The surface this binder covers on its target, a CinA family protein from Caldisericota, centers on a β-strand, with a serine-rich stretch to one side and a patch of leucines and aromatic residues nearby. The binder is a 92-residue minibinder. All structures and binding effects here are computed predictions, not experimental findings.

Target sequence: MMKNLVEEVGRLLLKEKLTISVAESMTGGLLSEKLTSISGSSGYFMGSVVVYSYYAKERLLSIPHNIIEKYGAISKEIVELLARNVSDLFRTDIGLSVSGNTGPISQENKPIGVVYSGIYFKGDSKVFKEHFSGSREQIREQASDKILERLLEFLKGGQ

Starting binder, the first working design: MFNINLKDLDNEERLRFPNGEIDLSELEPEDRERLKSILRRAAGDAETMTPISISYEFDGPDAIKIFLTLKDSNGDIFDIVLRALRRADRSR

Predicted starting complex, target first:
Amino acid sequence: MMKNLVEEVGRLLLKEKLTISVAESMTGGLLSEKLTSISGSSGYFMGSVVVYSYYAKERLLSIPHNIIEKYGAISKEIVELLARNVSDLFRTDIGLSVSGNTGPISQENKPIGVVYSGIYFKGDSKVFKEHFSGSREQIREQASDKILERLLEFLKGGQ
Amino acid sequence: MFNINLKDLDNEERLRFPNGEIDLSELEPEDRERLKSILRRAAGDAETMTPISISYEFDGPDAIKIFLTLKDSNGDIFDIVLRALRRADRSR
């Protein structure tokens, strides 16, 4: 199931000669690990960063401090910027981002299991909000799979 | 234990980690400069970063994925993956 999803995403990226980079938070590298799990992924995957702290987001991905203050890091505004800015950092066609709350405590007064994700491509962004239940690891796994599903839909729709 | 000195980064040929090292001269120039830029961004105003771990995955004869974990002077952990192309044989 998951391997078929990643294989199809990878096939389409290679076919269209598109490159991708990833900014992760609560998924902790799991999304990148999935994307790189197939042979030949070096043809589309250019890099990723895990940016847990507000400071890491500001420093590495140039997220304005005032935007984090206003919306928090678990927000559509931040994943839009994370996706755009990671694509700039690695000079890729597509930037992928994820930020959410896996618990055990409610962060920023956001519900446990709320996850935002972003896909940036050529000046356009798509942002998604999902709600997942389960353990911390189950939320991370579900978020990673759902984001890949969203990416596949994006690639099949011609953007 | 030892630190990556960002002031000397342009003169560095190697980055040392507790569990390995990377020879920057083995990478294509664009990938080498991208790595340096990422390190400078992560460090900000700090002069050094603490190398935590490094590992590699080869993907065919020319490409590697480099996995880096570093800590800045504020204690923030940076996990970075960079796809890099190995420098072509210099004999040609």

Binder R34 rests on target F90, F78 on target A56 and L60, and R83 packs against and hydrogen-bonds to target S42 and M46. How does R34Q/F78N/R83L fare?

Prediction: It ranks far worse, with no reliable binding pose. Losing the aromatic ring or either arginine could be responsible.

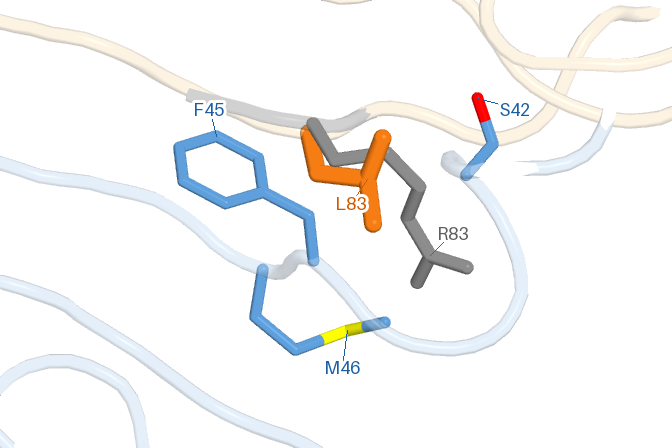
R83L on the working design's pose, with the old side chain gray, the new one orange, and target S42, F45 and M46 blue. The close-ups each come from a single predicted structure, whose polar contacts are dashed; the text follows the consensus of the predictions, so the two can differ.

What does R34I/R41V/D59H do? Binder R34 lies near the like charge of target R91, R41 touches target L60 and L89, and D59 hydrogen-bonds to the backbone of target G40, S41 and S42.

Prediction: Predicted binding is reduced, and the binder's placement is uncertain. Lost hydrogen bonds may outweigh any relief of charge repulsion.

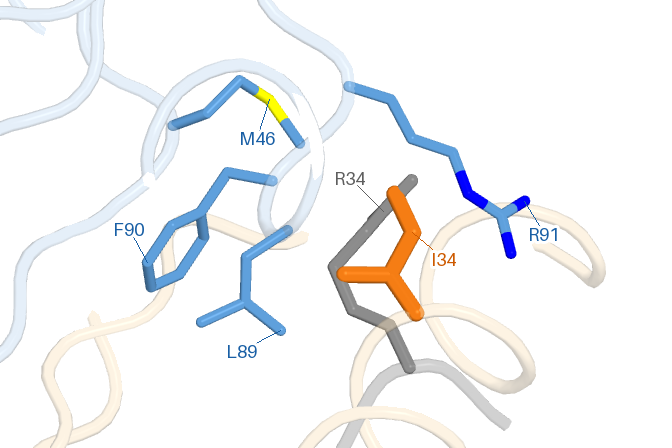
R34I beside target L89, F90 and R91.

Binder R83 packs against target S42 and M46 and bonds to both backbones. What follows from R83D alone?

Prediction: The mutant is predicted to bind far more weakly, without a settled pose. Short, negative aspartate probably cannot replace arginine's reach or donate a hydrogen bond to a backbone carbonyl.

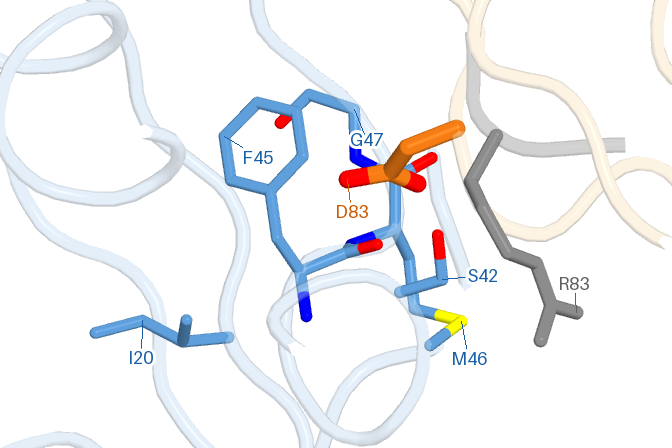
R83D with target S42, F45 and M46.

Binder N74 hydrogen-bonds to target Y55, D76 grazes target S53 and Y55, and R83 meets target S42 and M46. Where does N74Y/D76N/R83L rank?

Prediction: It ranks far worse, and no contacts can be trusted. Removing R83 is a plausible cause, though not isolated here.

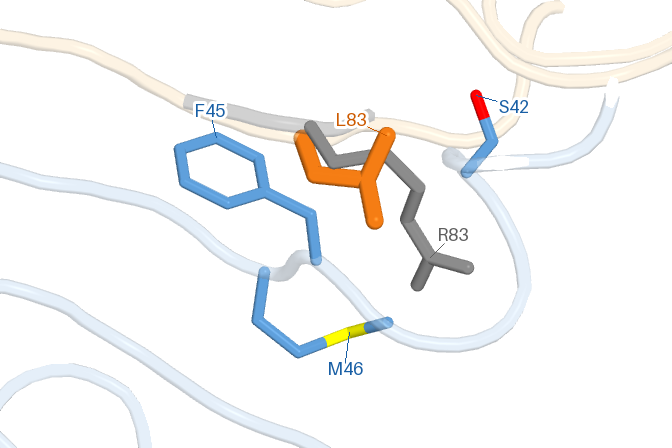
R83L near target S42, F45 and M46.

Binder D72 only brushes target Y55 and R59. What is the effect of D72W?

Prediction: This substitution is predicted to weaken binding greatly, leaving no dependable pose. The faint original contacts do not explain it; tryptophan may be too bulky, or the negative charge may matter near target R59.

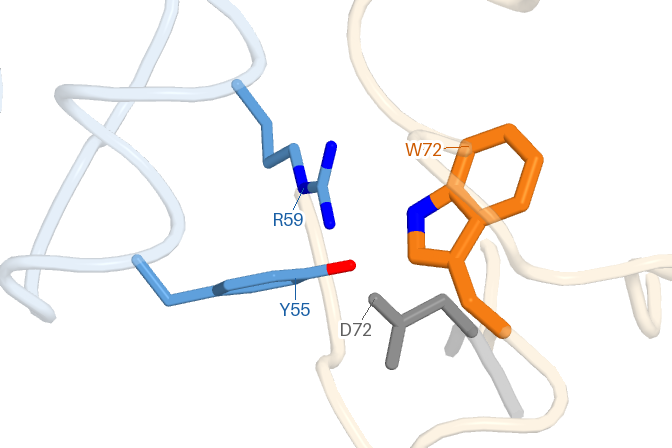
D72W beside target Y55 and R59.

What about D45P/D59E/K65D? Binder D45 skims target R59, D59 bonds to target G40 through S42, and K65 bonds to target T36 and S41.

Prediction: The calculation strongly disfavors it and finds no clear pose. Lengthening one side chain and reversing another's charge may disrupt the hydrogen bonds around target S41.

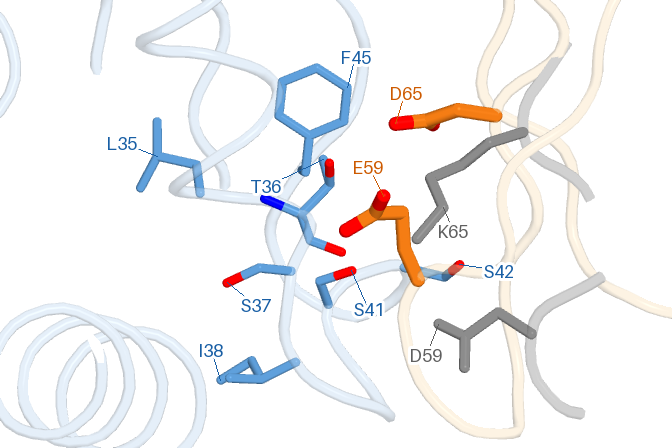
D59E/K65D with target T36, S41 and S42.

Binder R41 and A42 both lie against target L60, while binder I80 touches target V49. How does R41M/A42V/I80A compare?

Prediction: Predicted binding is sharply reduced, with the complex poorly defined. Methionine cannot supply arginine's hydrogen bond to the target L60 backbone, and alanine may leave a cavity.

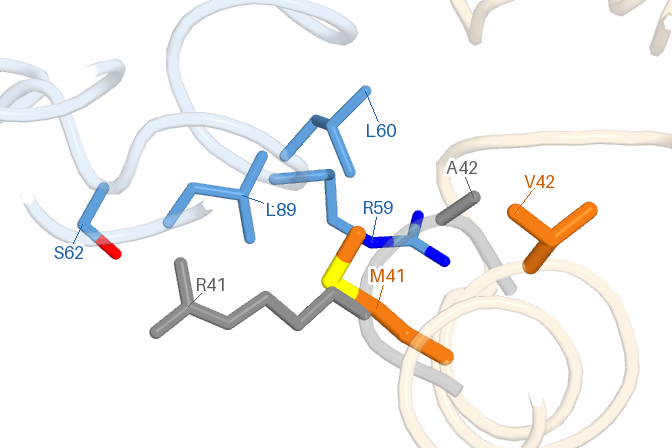
R41M/A42V near target R59, L60 and L89.

Binder G44 lightly touches target R59, K65 bonds to target T36 and S41, and V81 rests on target F45. What happens with G44E/K65Y/V81I?

Prediction: The mutant ranks worse. Without a trustworthy pose, the loss cannot be traced to any one substitution.

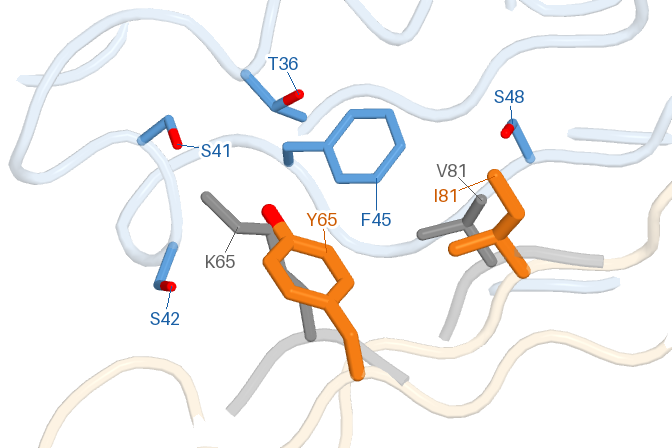
K65Y/V81I with target T36, S41, F45 and S48.

How does R34I/V81P/R83Q fare, given that binder R34 touches target F90, and binder V81 and R83 pair backbone to backbone with target S48 and M46?

Prediction: It is predicted to bind more weakly, with no firm placement. Proline lacks a backbone NH and probably interrupts strand pairing; losing R83 may contribute.

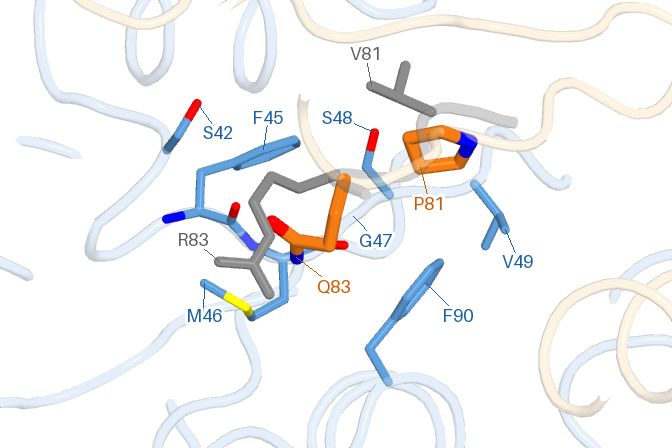
V81P/R83Q beside target S42, M46 and S48.

Binder A43 bonds through its backbone to target R59, P51 makes no lasting target contact, and R83 meets target S42 and M46. What does A43S/P51I/R83F do?

Prediction: It is disfavored by the calculation, and its pose is unresolved. One possible reason is that phenylalanine cannot replace arginine's side-chain hydrogen bond.

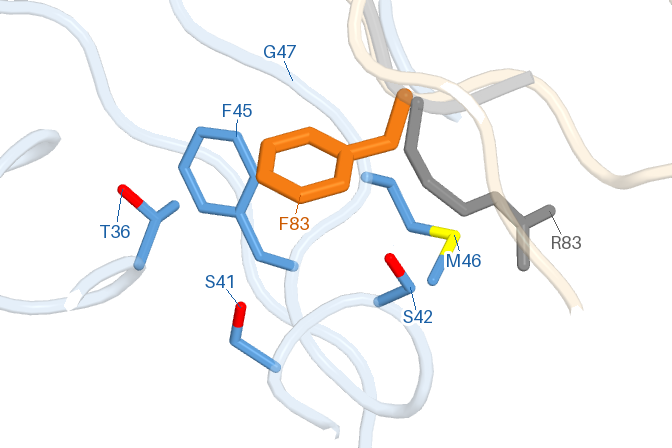
R83F near target S42, F45 and M46.

Binder D76 grazes target S53 and Y55, V81 touches target F45 and pairs with target S48, and L82 rests on target F90. Where does D76N/V81A/L82I rank?

Prediction: It ranks far better and replaces the starting binder as the working design. Binder N76 now packs against target Y55, while A81 and I82 retain their predecessors' contacts. Elsewhere, binder R41 gains a hydrogen bond to target S62, and binder F78 gains packing with target Y55 and R59. A neutral amide may suit the tyrosine ring, or the reshaped strand may seat more closely, but no single substitution can be credited.

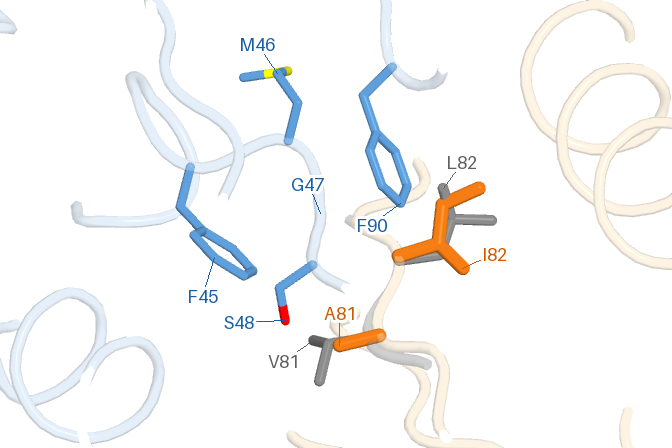
V81A/L82I with target F45, S48 and F90.

Binder A42 touches target R59 and L60, D59 bonds to target G40 through S42, and F78 nestles among target Y55, A56, R59 and L60. What follows from A42L/D59E/F78L?

Prediction: Predicted binding is greatly reduced, and no convincing pose emerges. Larger side chains at binder positions 42 and 59 may not fit, and leucine may cover less surface than F78.

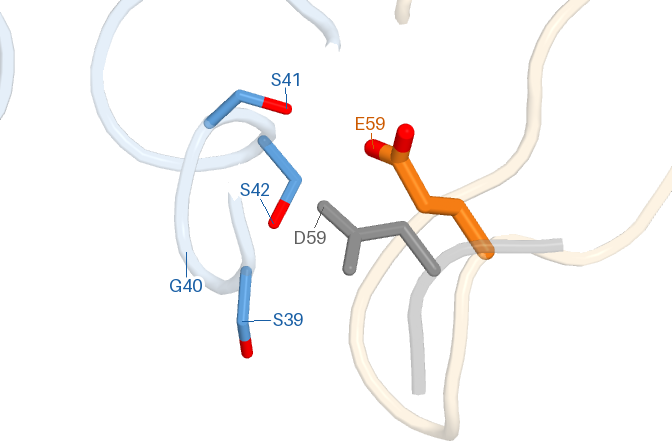
D59E beside target G40, S41 and S42.

Binder K65 lies against target T36 and hydrogen-bonds to target S41. What does K65Y do alone?

Prediction: It is predicted to strengthen binding and joins the working design. Binder Y65 keeps both contacts, adds packing against target S42 and F45, and bonds to the target S42 backbone. Binder I80 also gains contact with target L60. Tyrosine probably suits this site by combining a broad ring with a hydroxyl. The earlier loss with G44E/K65Y/V81I may therefore reflect its other substitutions or its different background.

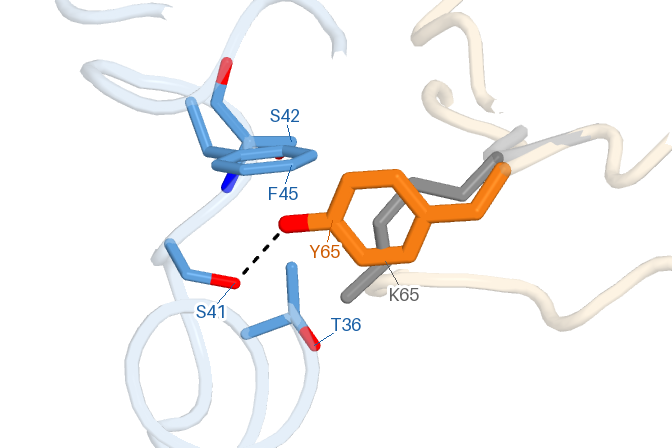
K65Y with target T36, S41, S42 and F45.

How does I38V/R41M/R83M compare? Binder I38 touches target L89 and F90, R41 bonds to target L60 and S62, and R83 bonds to target S42 and M46.

Prediction: The mutant ranks far worse and cannot be placed reliably. Methionine offers length without arginine's hydrogen-bond donors, which may matter at both sites.

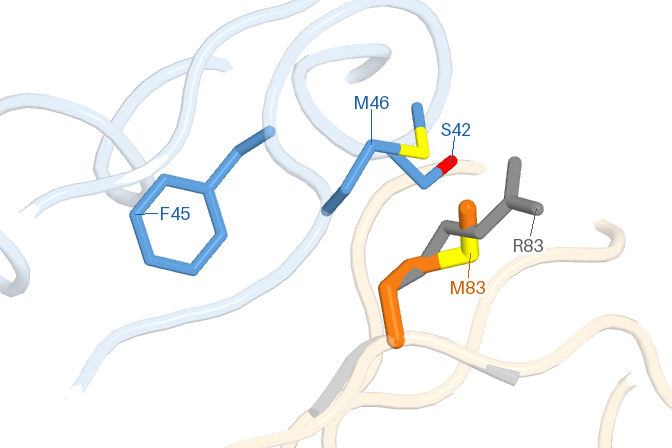
R83M near target S42, F45 and M46.

Binder I38 sits against target L89 and F90, Y65 against target T36, S42 and F45, and D72 now hydrogen-bonds to target Y55. What happens with I38R/Y65L/D72P?

Prediction: It is predicted to bind much more weakly, with its orientation uncertain. A charge in a hydrophobic patch, a lost tyrosine and a proline within a strand could each contribute.

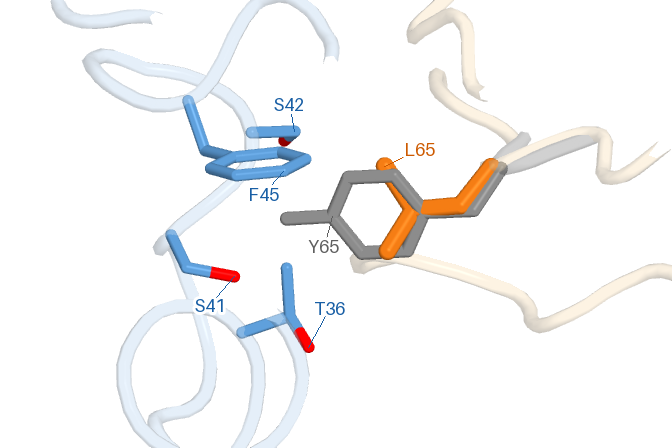
Y65L beside target T36, S41, S42 and F45.

Binder G44, in a loop, makes only glancing contact with target R59. What is the effect of G44I?

Prediction: The calculation strongly disfavors it and yields no credible pose. The contacts do not account for this; the loop may need a backbone shape that glycine adopts most easily.

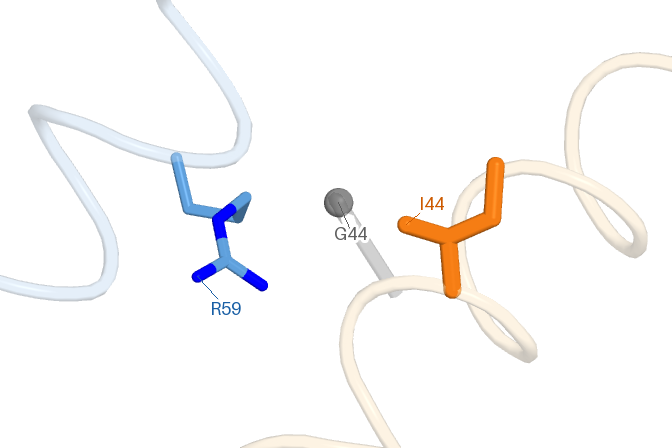
G44I near target R59.

The best design overall carries K65Y/D76N/V81A/L82I and ranks far better than the start, with a confidently predicted interface.

Final sequence: MFNINLKDLDNEERLRFPNGEIDLSELEPEDRERLKSILRRAAGDAETMTPISISYEFDGPDAIYIFLTLKDSNGNIFDIAIRALRRADRSR

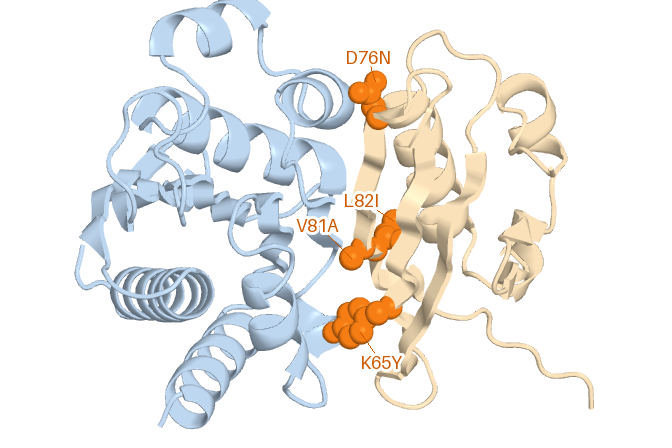
The final complex, with the target pale blue, the binder pale orange and the side chains changed from the start as orange spheres.

The predictions favor a binder strand whose positions 79, 81 and 83 pair with the backbone of target V50, S48 and M46. Hydrophobic binder residues I38, F78, I80 and I82 cover target L60, L89 and F90. At the serine-rich stretch, the favored binder side chains all form hydrogen bonds: aspartate at 59, tyrosine at 65 and arginine at 83. Binder R41 reaches target L60 and S62, while small polar D72 and N76 meet target Y55. Binder N76, A81 and I82 are supported only as a set.

Single substitutions argue against aspartate at binder position 83, tryptophan at 72 and isoleucine in place of G44. Less directly, the predictions for combined mutants disfavor prolines in the interface strands, replacing binder D59 or R41, and shrinking or charging the side chains that cover the hydrophobic patch.